The binder covered a largely helical surface on the target, a DksA C4-type domain-containing protein from Betaproteobacteria. Leucine, valine and methionine side chains lay along this surface, with charged residues, a short stretch of strand and a loop around them. The binder was a 66-residue minibinder with three helices. All structures and effects described here came from a structure prediction model, not from measurement, and real binding may differ.

Target sequence: MNKELDDQLCQRYPKIFDDCRRTMCNDGWFDLLDVLCERLQFWTDHNRAPQVVVSQVKEKWGELSFYGQGGNQEQDGMITMAEGMSARICEHCGKPGTTLVSGEIYLTRCQEHAPSRGSVAAEQ

Starting binder sequence: QEEEDEVSEEEIRQARKFVEKLLERMLRKASSPEEREEIENFYKGEFEEGIEEFLIRQRRKRRRRR

Predicted complex (target, then binder):
């Protein structure tokens, strides 16, 4: 993600991003990740839930992959929810989108940021 | 209910809270009434199955993928 946005996630959630590693996705999922991490940390701080520590955050097959360690069932449910919602959120801008597939290339984009048909075609 | 795919009431409550917070973020960024309506209709459409059914579907999908 953009360095400024990754720095904000690391600054806001230093226990989740304990090594301040960059996210390997685009800026459109910043709000998705910020809400996810806020909910994960709120549960740790206020509901006696374990501390989630992320090892990797990336795009995989057009969807968010959030590799968080140490969470309980409710925190794992939050991660699962965020990963599922990412398939409907444009990775580029954060507006409603859909997953587009051409061969082995997977992207989740809104209409404005969808590549031309000659580059990638939608698969549903 | 299926044991491997069971979703607790607390998981459902937290998923609803998650969606509400994200919707608020998206609506704050909307630049027009038409864009706000699009965002709201998108989120209503995603909840027609109910949030529990969405979670179950995503959990099954996650198990099939690495």
């Amino acid at each position: 993600m953009n360095k400024e946005l990754d720095d904000q996630l690391c600054q806001r959630y230093p226990k989740i991003f304990d090594d301040c590693r960059r996210t390997m996705c685009n800026d459109g999922w910043f709000d998705l990740l910020d809400v996810l991490c806020e909910r994960l940390q709120f549960w740790t701080d206020h509901n006696r839930a374990p501390q989630v520590v992320v090892s990797q955050v990336k795009e995989k097959w057009g969807e968010l992959s959030f590799y968080g360690q140490g969470g309980n069932q409710e925190q794992d449910g939050m991660i699962t929810m965020a990963e599922g919602m990412s398939a409907r959120i444009c990775e580029h801008c954060g507006k409603p989108g859909t997953t587009l597939v051409s061969g082995e290339i997977y992207l989740t984009r809104c209409q404005e940021h969808a590549p031309s048909r000659g580059s990638v075609a939608a698969e549903q | 209910q299926e044991e491997e795919d069971e979703v607790s009431e607390e998981e459902i409550r937290q998923a609803r809270k998650f969606v509400e917070k994200l919707l608020e973020r998206m609506l704050r960024k909307a630049s027009s009434p038409e864009e706000r309506e699009e965002i709201e209709n998108f989120y209503k459409g995603e909840f027609e199955e109910g949030i529990e059914e969405f979670l179950i579907r995503q959990r099954r999908k996650r198990r099939r993928r690495r």

Each mutant was compared with the parent sequence, meaning the best design up to that point.

## Mutant 1

L22→K + Q58→N + R65→T was predicted to diminish binding greatly, and the model could not place the binder with confidence. In the parent sequence, L22 of helix 1 had rested against target D31, L32 and M85. On helix 3, Q58 had touched target G84, and R65 had formed a salt bridge with target E63. Putting a charged lysine beside leucine and methionine was a plausible cause, although the other swaps could have contributed.

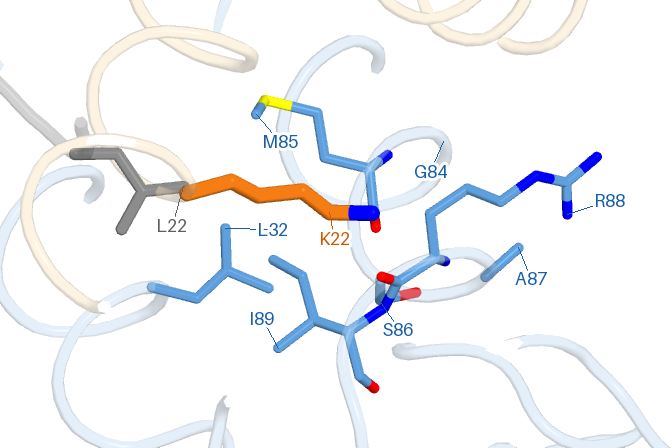
L22→K is laid onto the parent's pose near target L32, M85 and I89, with the old side chain gray, the new one orange and target residues blue. Throughout, dashed lines are the polar contacts of just the one model drawn; the text counts only contacts that most of the models share.

## Mutant 2

With K17→Q + L22→E + F42→V, the binder was predicted to bind far more weakly, again without a reliable pose. Binder K17 had lain against target R39, and F42 of helix 2 had covered target R88 and P96. Valine offered much less surface than the aromatic ring, and position 22 had again acquired a charge, this time negative. These effects could not be separated.

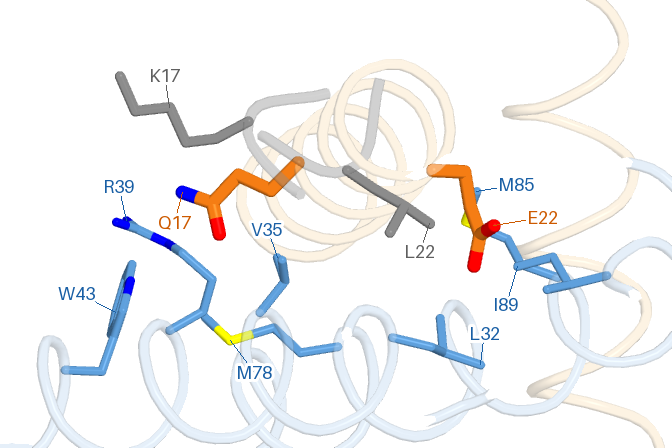
L22→E and K17→Q are laid onto the parent's pose, with target L32, V35, R39, W43 and M85.

## Mutant 3

F18→R + K29→R was computed to be highly unfavorable, and no dependable complex emerged. Binder F18 had sat in a hydrophobic patch made of target L32, V35, L36, A82 and M85, while K29 had paired with target D31. Lysine to arginine preserved the charge, so the likelier culprit was the arginine at position 18, whose charged tip would be costly to bury.

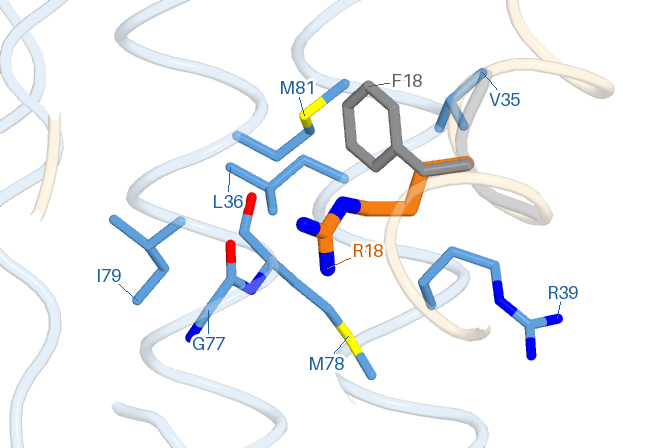
F18→R is laid onto the parent's pose beside target V35, L36, R39, M78 and M81.

## Mutant 4

On its own, L22→E was predicted to be severely damaging. The model found no convincing placement for the binder, so this swap was enough to reproduce the collapse seen in mutant 2. Glutamate would have to shed water to take leucine's place against target L32 and M85, and would also approach the negative charge of target D31. Together with mutant 1, this suggested that the site disfavored charge of either sign.

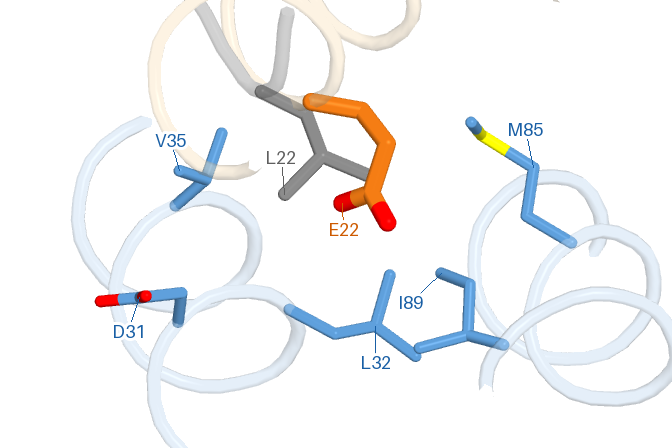
L22→E is laid onto the parent's pose among target D31, L32, V35, M85 and I89.

## Mutant 5

L22→P + R65→K made the design less likely to bind, by the model. Binder P22 still touched target L32 and M85, and met V35 in place of D31. K65 traded the salt bridge with target E63 for one with E83 and a hydrogen bond to target S65. Elsewhere, binder Q14 lost its hydrogen bond to target R39. Proline's nonpolar ring may have suited the patch better than a charge, but its missing backbone NH could have strained helix 1.

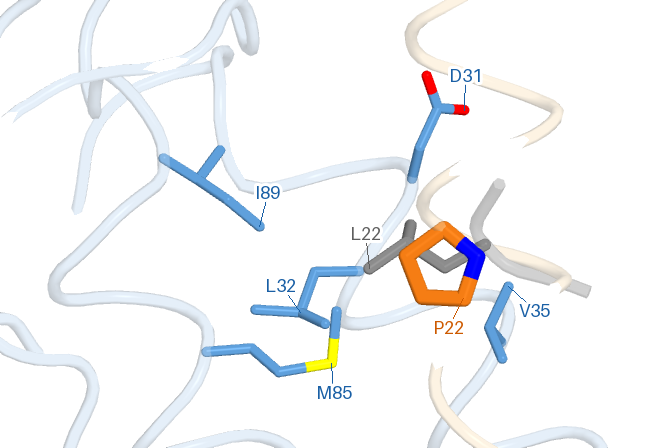
L22→P is shown with target D31, L32, V35, M85 and I89.

## Mutant 6

The single swap E10→I was predicted to boost binding. Near the start of helix 1, isoleucine touched the same target residues as glutamate had, W43 and E74. It probably helped by removing a negative charge next to E74 and offering a nonpolar surface to the tryptophan. Farther away, binder Y43 gained contact with target R88 and P96 and a hydrogen bond to the R88 backbone, while binder E11 lost its hydrogen bond to target Q73. This mutant became the parent sequence.

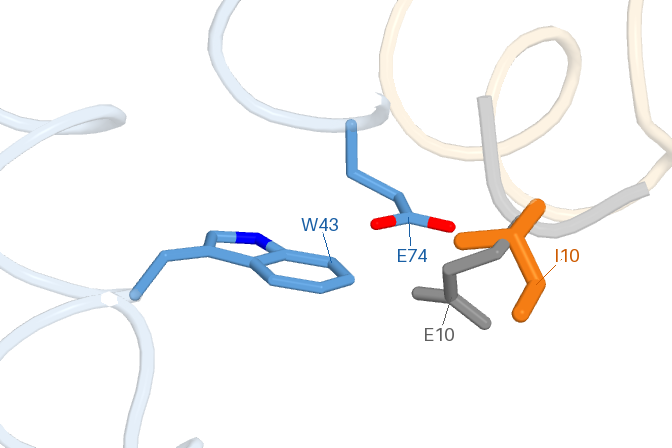
E10→I is shown beside target W43 and E74.

## Mutant 7

F18→L was predicted to be tolerated, with about the same outcome as the parent sequence. The binder's leucine kept target V35 and M81, gave up L32, L36, A82 and M85, and reached R39 and M78 instead. Position 18 therefore seemed to accept a smaller hydrophobic side chain in place of an aromatic ring. With no clear gain, F18 was kept.

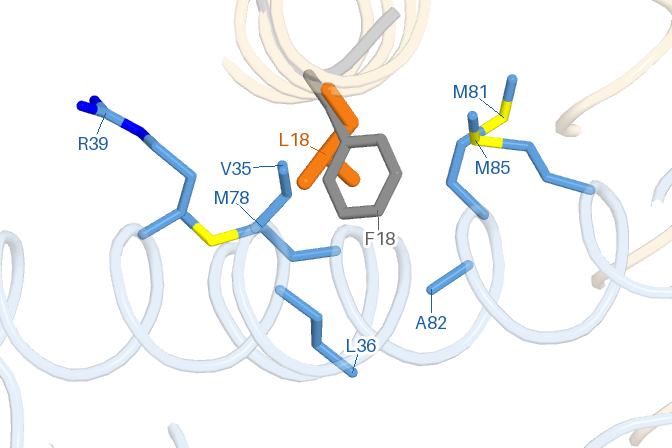
F18→L is shown with target V35, L36, R39, M78, M81, A82 and M85.

## Mutant 8

The combination E11→I + F18→L + E46→T was predicted to bind much more weakly. The binder shifted on the target. I11 lay against target Q73, E74 and G77, where glutamate had only grazed Q73, and L18 touched target V35, L36, A82 and M85. T46 contacted target R88 but could not keep the salt bridge, and binder Y43 lost its hold on target M85 and R88. Since F18→L alone had been neutral, the loss presumably involved the other swaps or their combination.

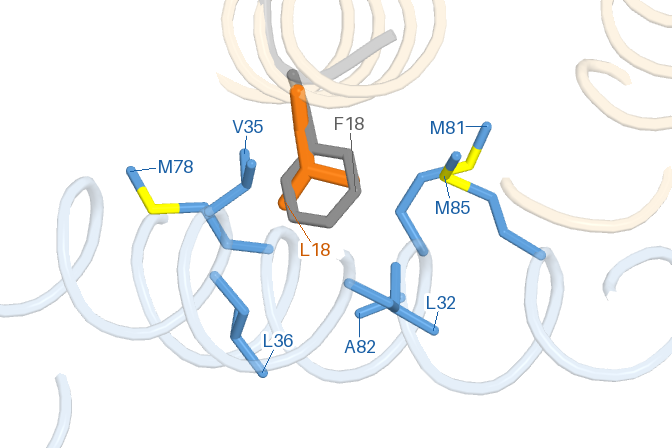
F18→L is shown in this triple mutant with target L32, V35, L36, M81, A82 and M85.

## Mutant 9

For K17→E + L22→K + F54→M, the model predicted a steep fall in binding and gave no trustworthy pose. Binder E17 might in principle have paired with target R39, which K17 had touched. M54 replaced a ring that had lain over target M81 and G84. Neither swap could be judged separately, because the mutant also placed a charge at position 22, a feature of earlier mutants that had lost their pose.

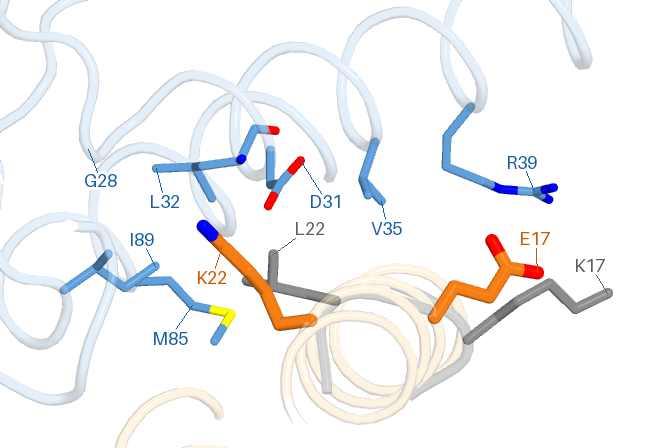
L22→K and K17→E are laid onto the parent's pose, with target D31, L32, V35, R39 and M85.

## Mutant 10

A15→S + F42→Q + K61→N was computed to be unfavorable. Binder S15 still met target M81. Q42 kept target R88 but lost P96 and G97, the loop residues that phenylalanine had covered, and N61 gave up the salt bridge with target E63. Losing either the nonpolar cover or the charge pair could have mattered, as could the new hydroxyl beside methionine.

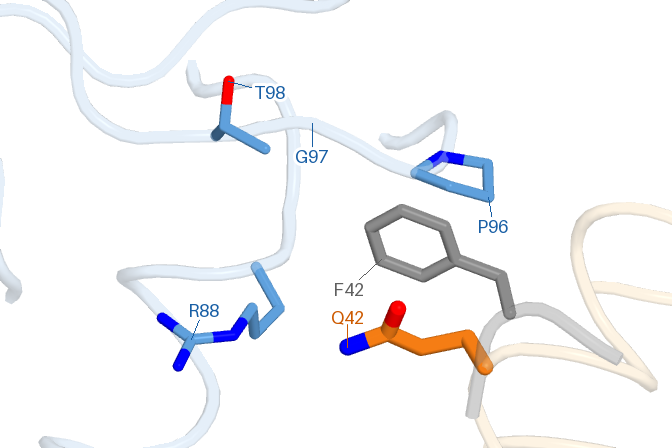
F42→Q is shown with target R88, P96, G97 and T98.

## Mutant 11

The binder carrying Q14→A + R25→T + G45→E was predicted to bind more tightly. A14 gave up glutamine's hydrogen bonds to target R39 and W43, yet sat against W43, E74 and M78. T25 lost the salt bridges to target D31 and D34 while staying in touch with D31 and V35, and the swap removed a positive charge near target R12. E45 only brushed target R88, though replacing glycine may have steadied helix 2. No swap could be credited alone, but the lost polar bonds were evidently dispensable in this setting. All three swaps entered the parent sequence.

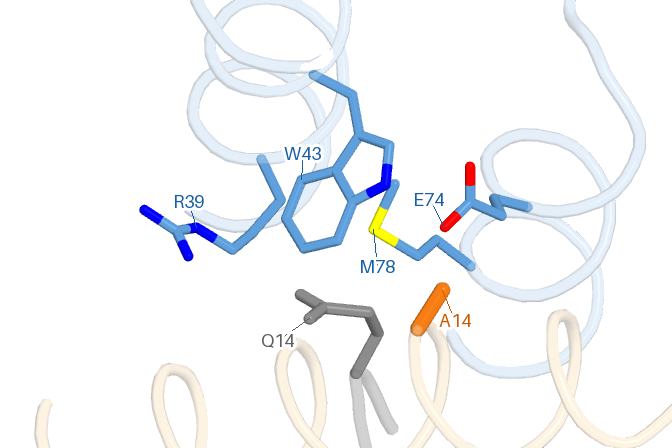
Q14→A is shown with target R39, W43, E74 and M78.

## Mutant 12

A15→R alone was predicted to diminish binding sharply. Arginine still touched target M81, as alanine had, but nearby contacts disappeared: binder I10 left target Q73, A14 left E74, and K17 left W43. A long, charged side chain probably did not fit where helix 1 lay close to the target, and pushed that part of the helix away.

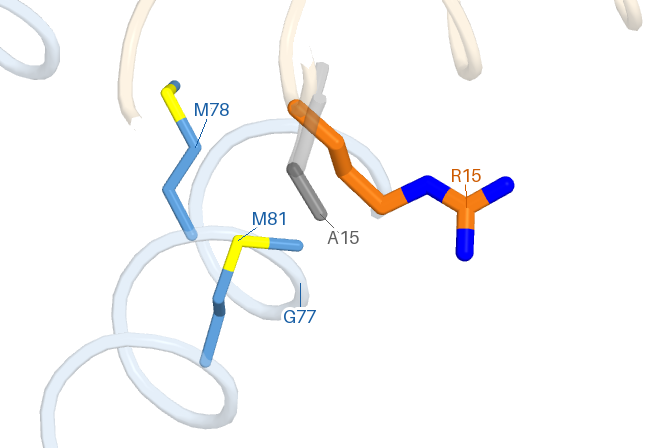
A15→R is shown with target G77, M78 and M81.

## Mutant 13

By the model, E11→I + A15→R + I39→L left the design far less likely to bind. The pose moved, and binder I11 kept target Q73 but lost G77. R15 remained on target M81, and L39 touched target P96 just as isoleucine had. Binder I10 and K17 lost the same contacts as in mutant 12. A15→R could account for the result, and the accompanying swaps did not rescue it.

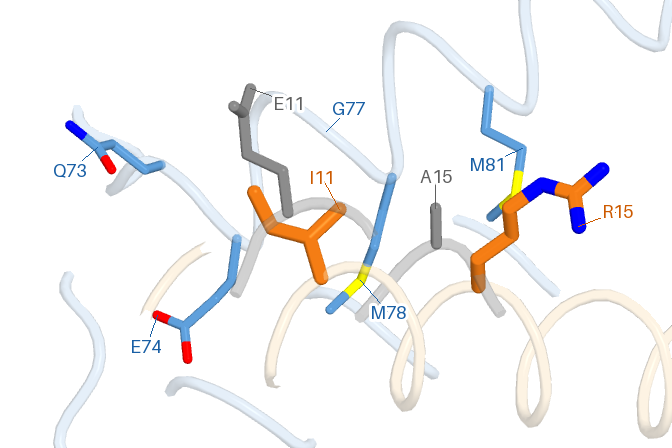
E11→I and A15→R are shown with target Q73, E74, G77, M78 and M81.

## Mutant 14

V7→L, in the loop before helix 1, was predicted to be damaging. Neither valine nor leucine made lasting contact with the target. Elsewhere, binder Q58 lost a hydrogen bond to target E63, and R62 gained one to target T80. The contacts offered no clear explanation for the decline.

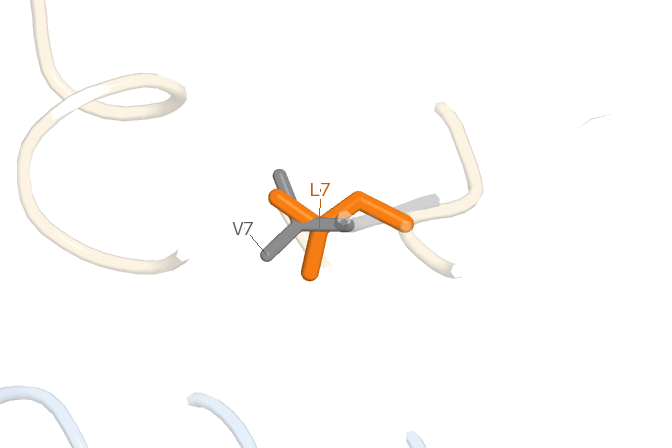
V7→L is shown with no target residue close enough to be drawn.

## Mutant 15

M26→R + E46→T was predicted to be advantageous. Binder M26 had rested on target I89, whereas arginine formed a salt bridge with target D31 and a hydrogen bond to the backbone of G94. T46 kept contact with target R88 without the salt bridge, and binder F42 and F54 gained contacts with target I89 and R88, respectively.

Arginine plausibly suited position 26 because it could reach polar partners at the edge of the hydrophobic patch, although the swaps were not tested separately. E46→T had also appeared in mutant 8, so it was not harmful in every context. Both swaps were carried forward.

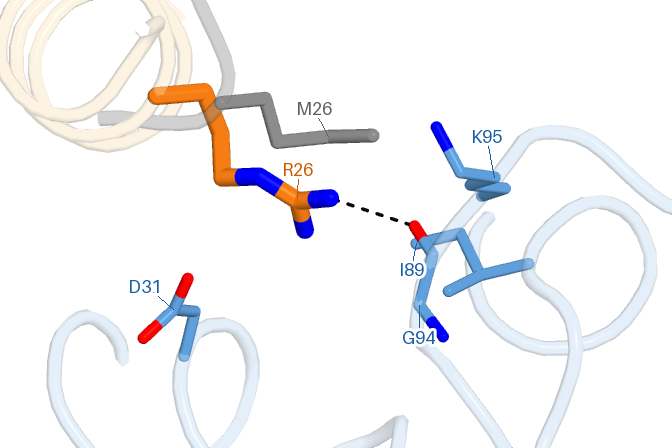
M26→R is shown with target D31, I89, G94 and K95.

## Mutant 16

With K29→P + F54→M, predicted binding was weaker. Binder P29 lost lysine's salt bridge to target D31 and may also have disturbed the end of helix 1. M54 touched target T80 and M81, where phenylalanine had spanned M81, G84, M85 and R88. Either change could have been responsible, and neither was kept.

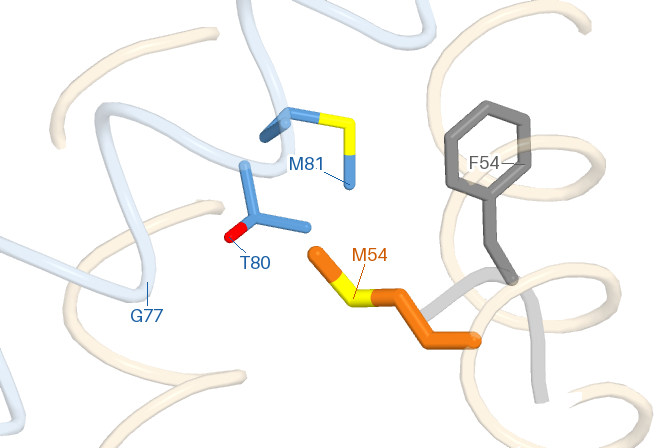
F54→M is shown with target G77, T80 and M81, with the old binder laid onto the new pose.

## The final design

The best design was mutant 15, which carried E10→I + Q14→A + R25→T + M26→R + G45→E + E46→T. It was predicted to bind far more tightly than the starting binder, and its interface was modelled with confidence.

Final binder sequence: QEEEDEVSEIEIRAARKFVEKLLETRLRKASSPEEREEIENFYKETFEEGIEEFLIRQRRKRRRRR

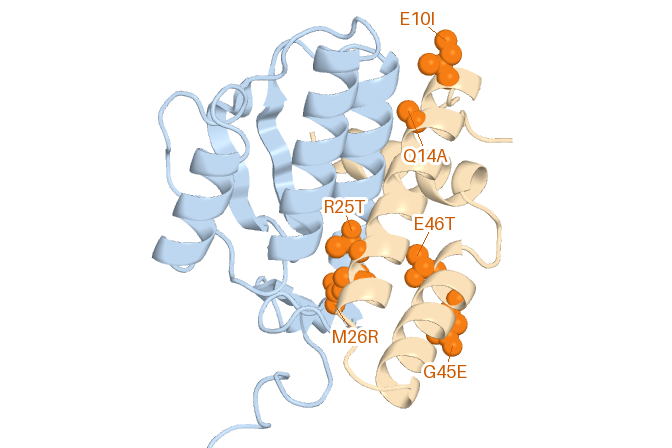
The whole final complex is shown with the target pale blue, the binder pale orange and the side chains that differ from the start as orange spheres.

## What the target wants

The predictions favored a nonpolar center, with binder F18 and L22 covering the patch around target L32, V35, M81 and M85. Leucine also served at position 18. Position 15 did best as a small alanine against target M81, and isoleucine was preferred to glutamate at position 10, beside target E74. Binder F42 and F54 extended the cover to target P96, G84 and R88. Every mutant that replaced either ring fared worse, though always alongside other swaps.

The favored design kept its charge pairs at the rim, with binder R26 and K29 facing target D31, and K61, R62 and R65 facing target E63 or E83. Short side chains at binder positions 14, 25 and 46 appeared in improved combinations despite giving up hydrogen bonds or salt bridges. The predictions argued most strongly against a charge at position 22 and arginine at position 15, and less directly against arginine at position 18 and proline at positions 22 and 29.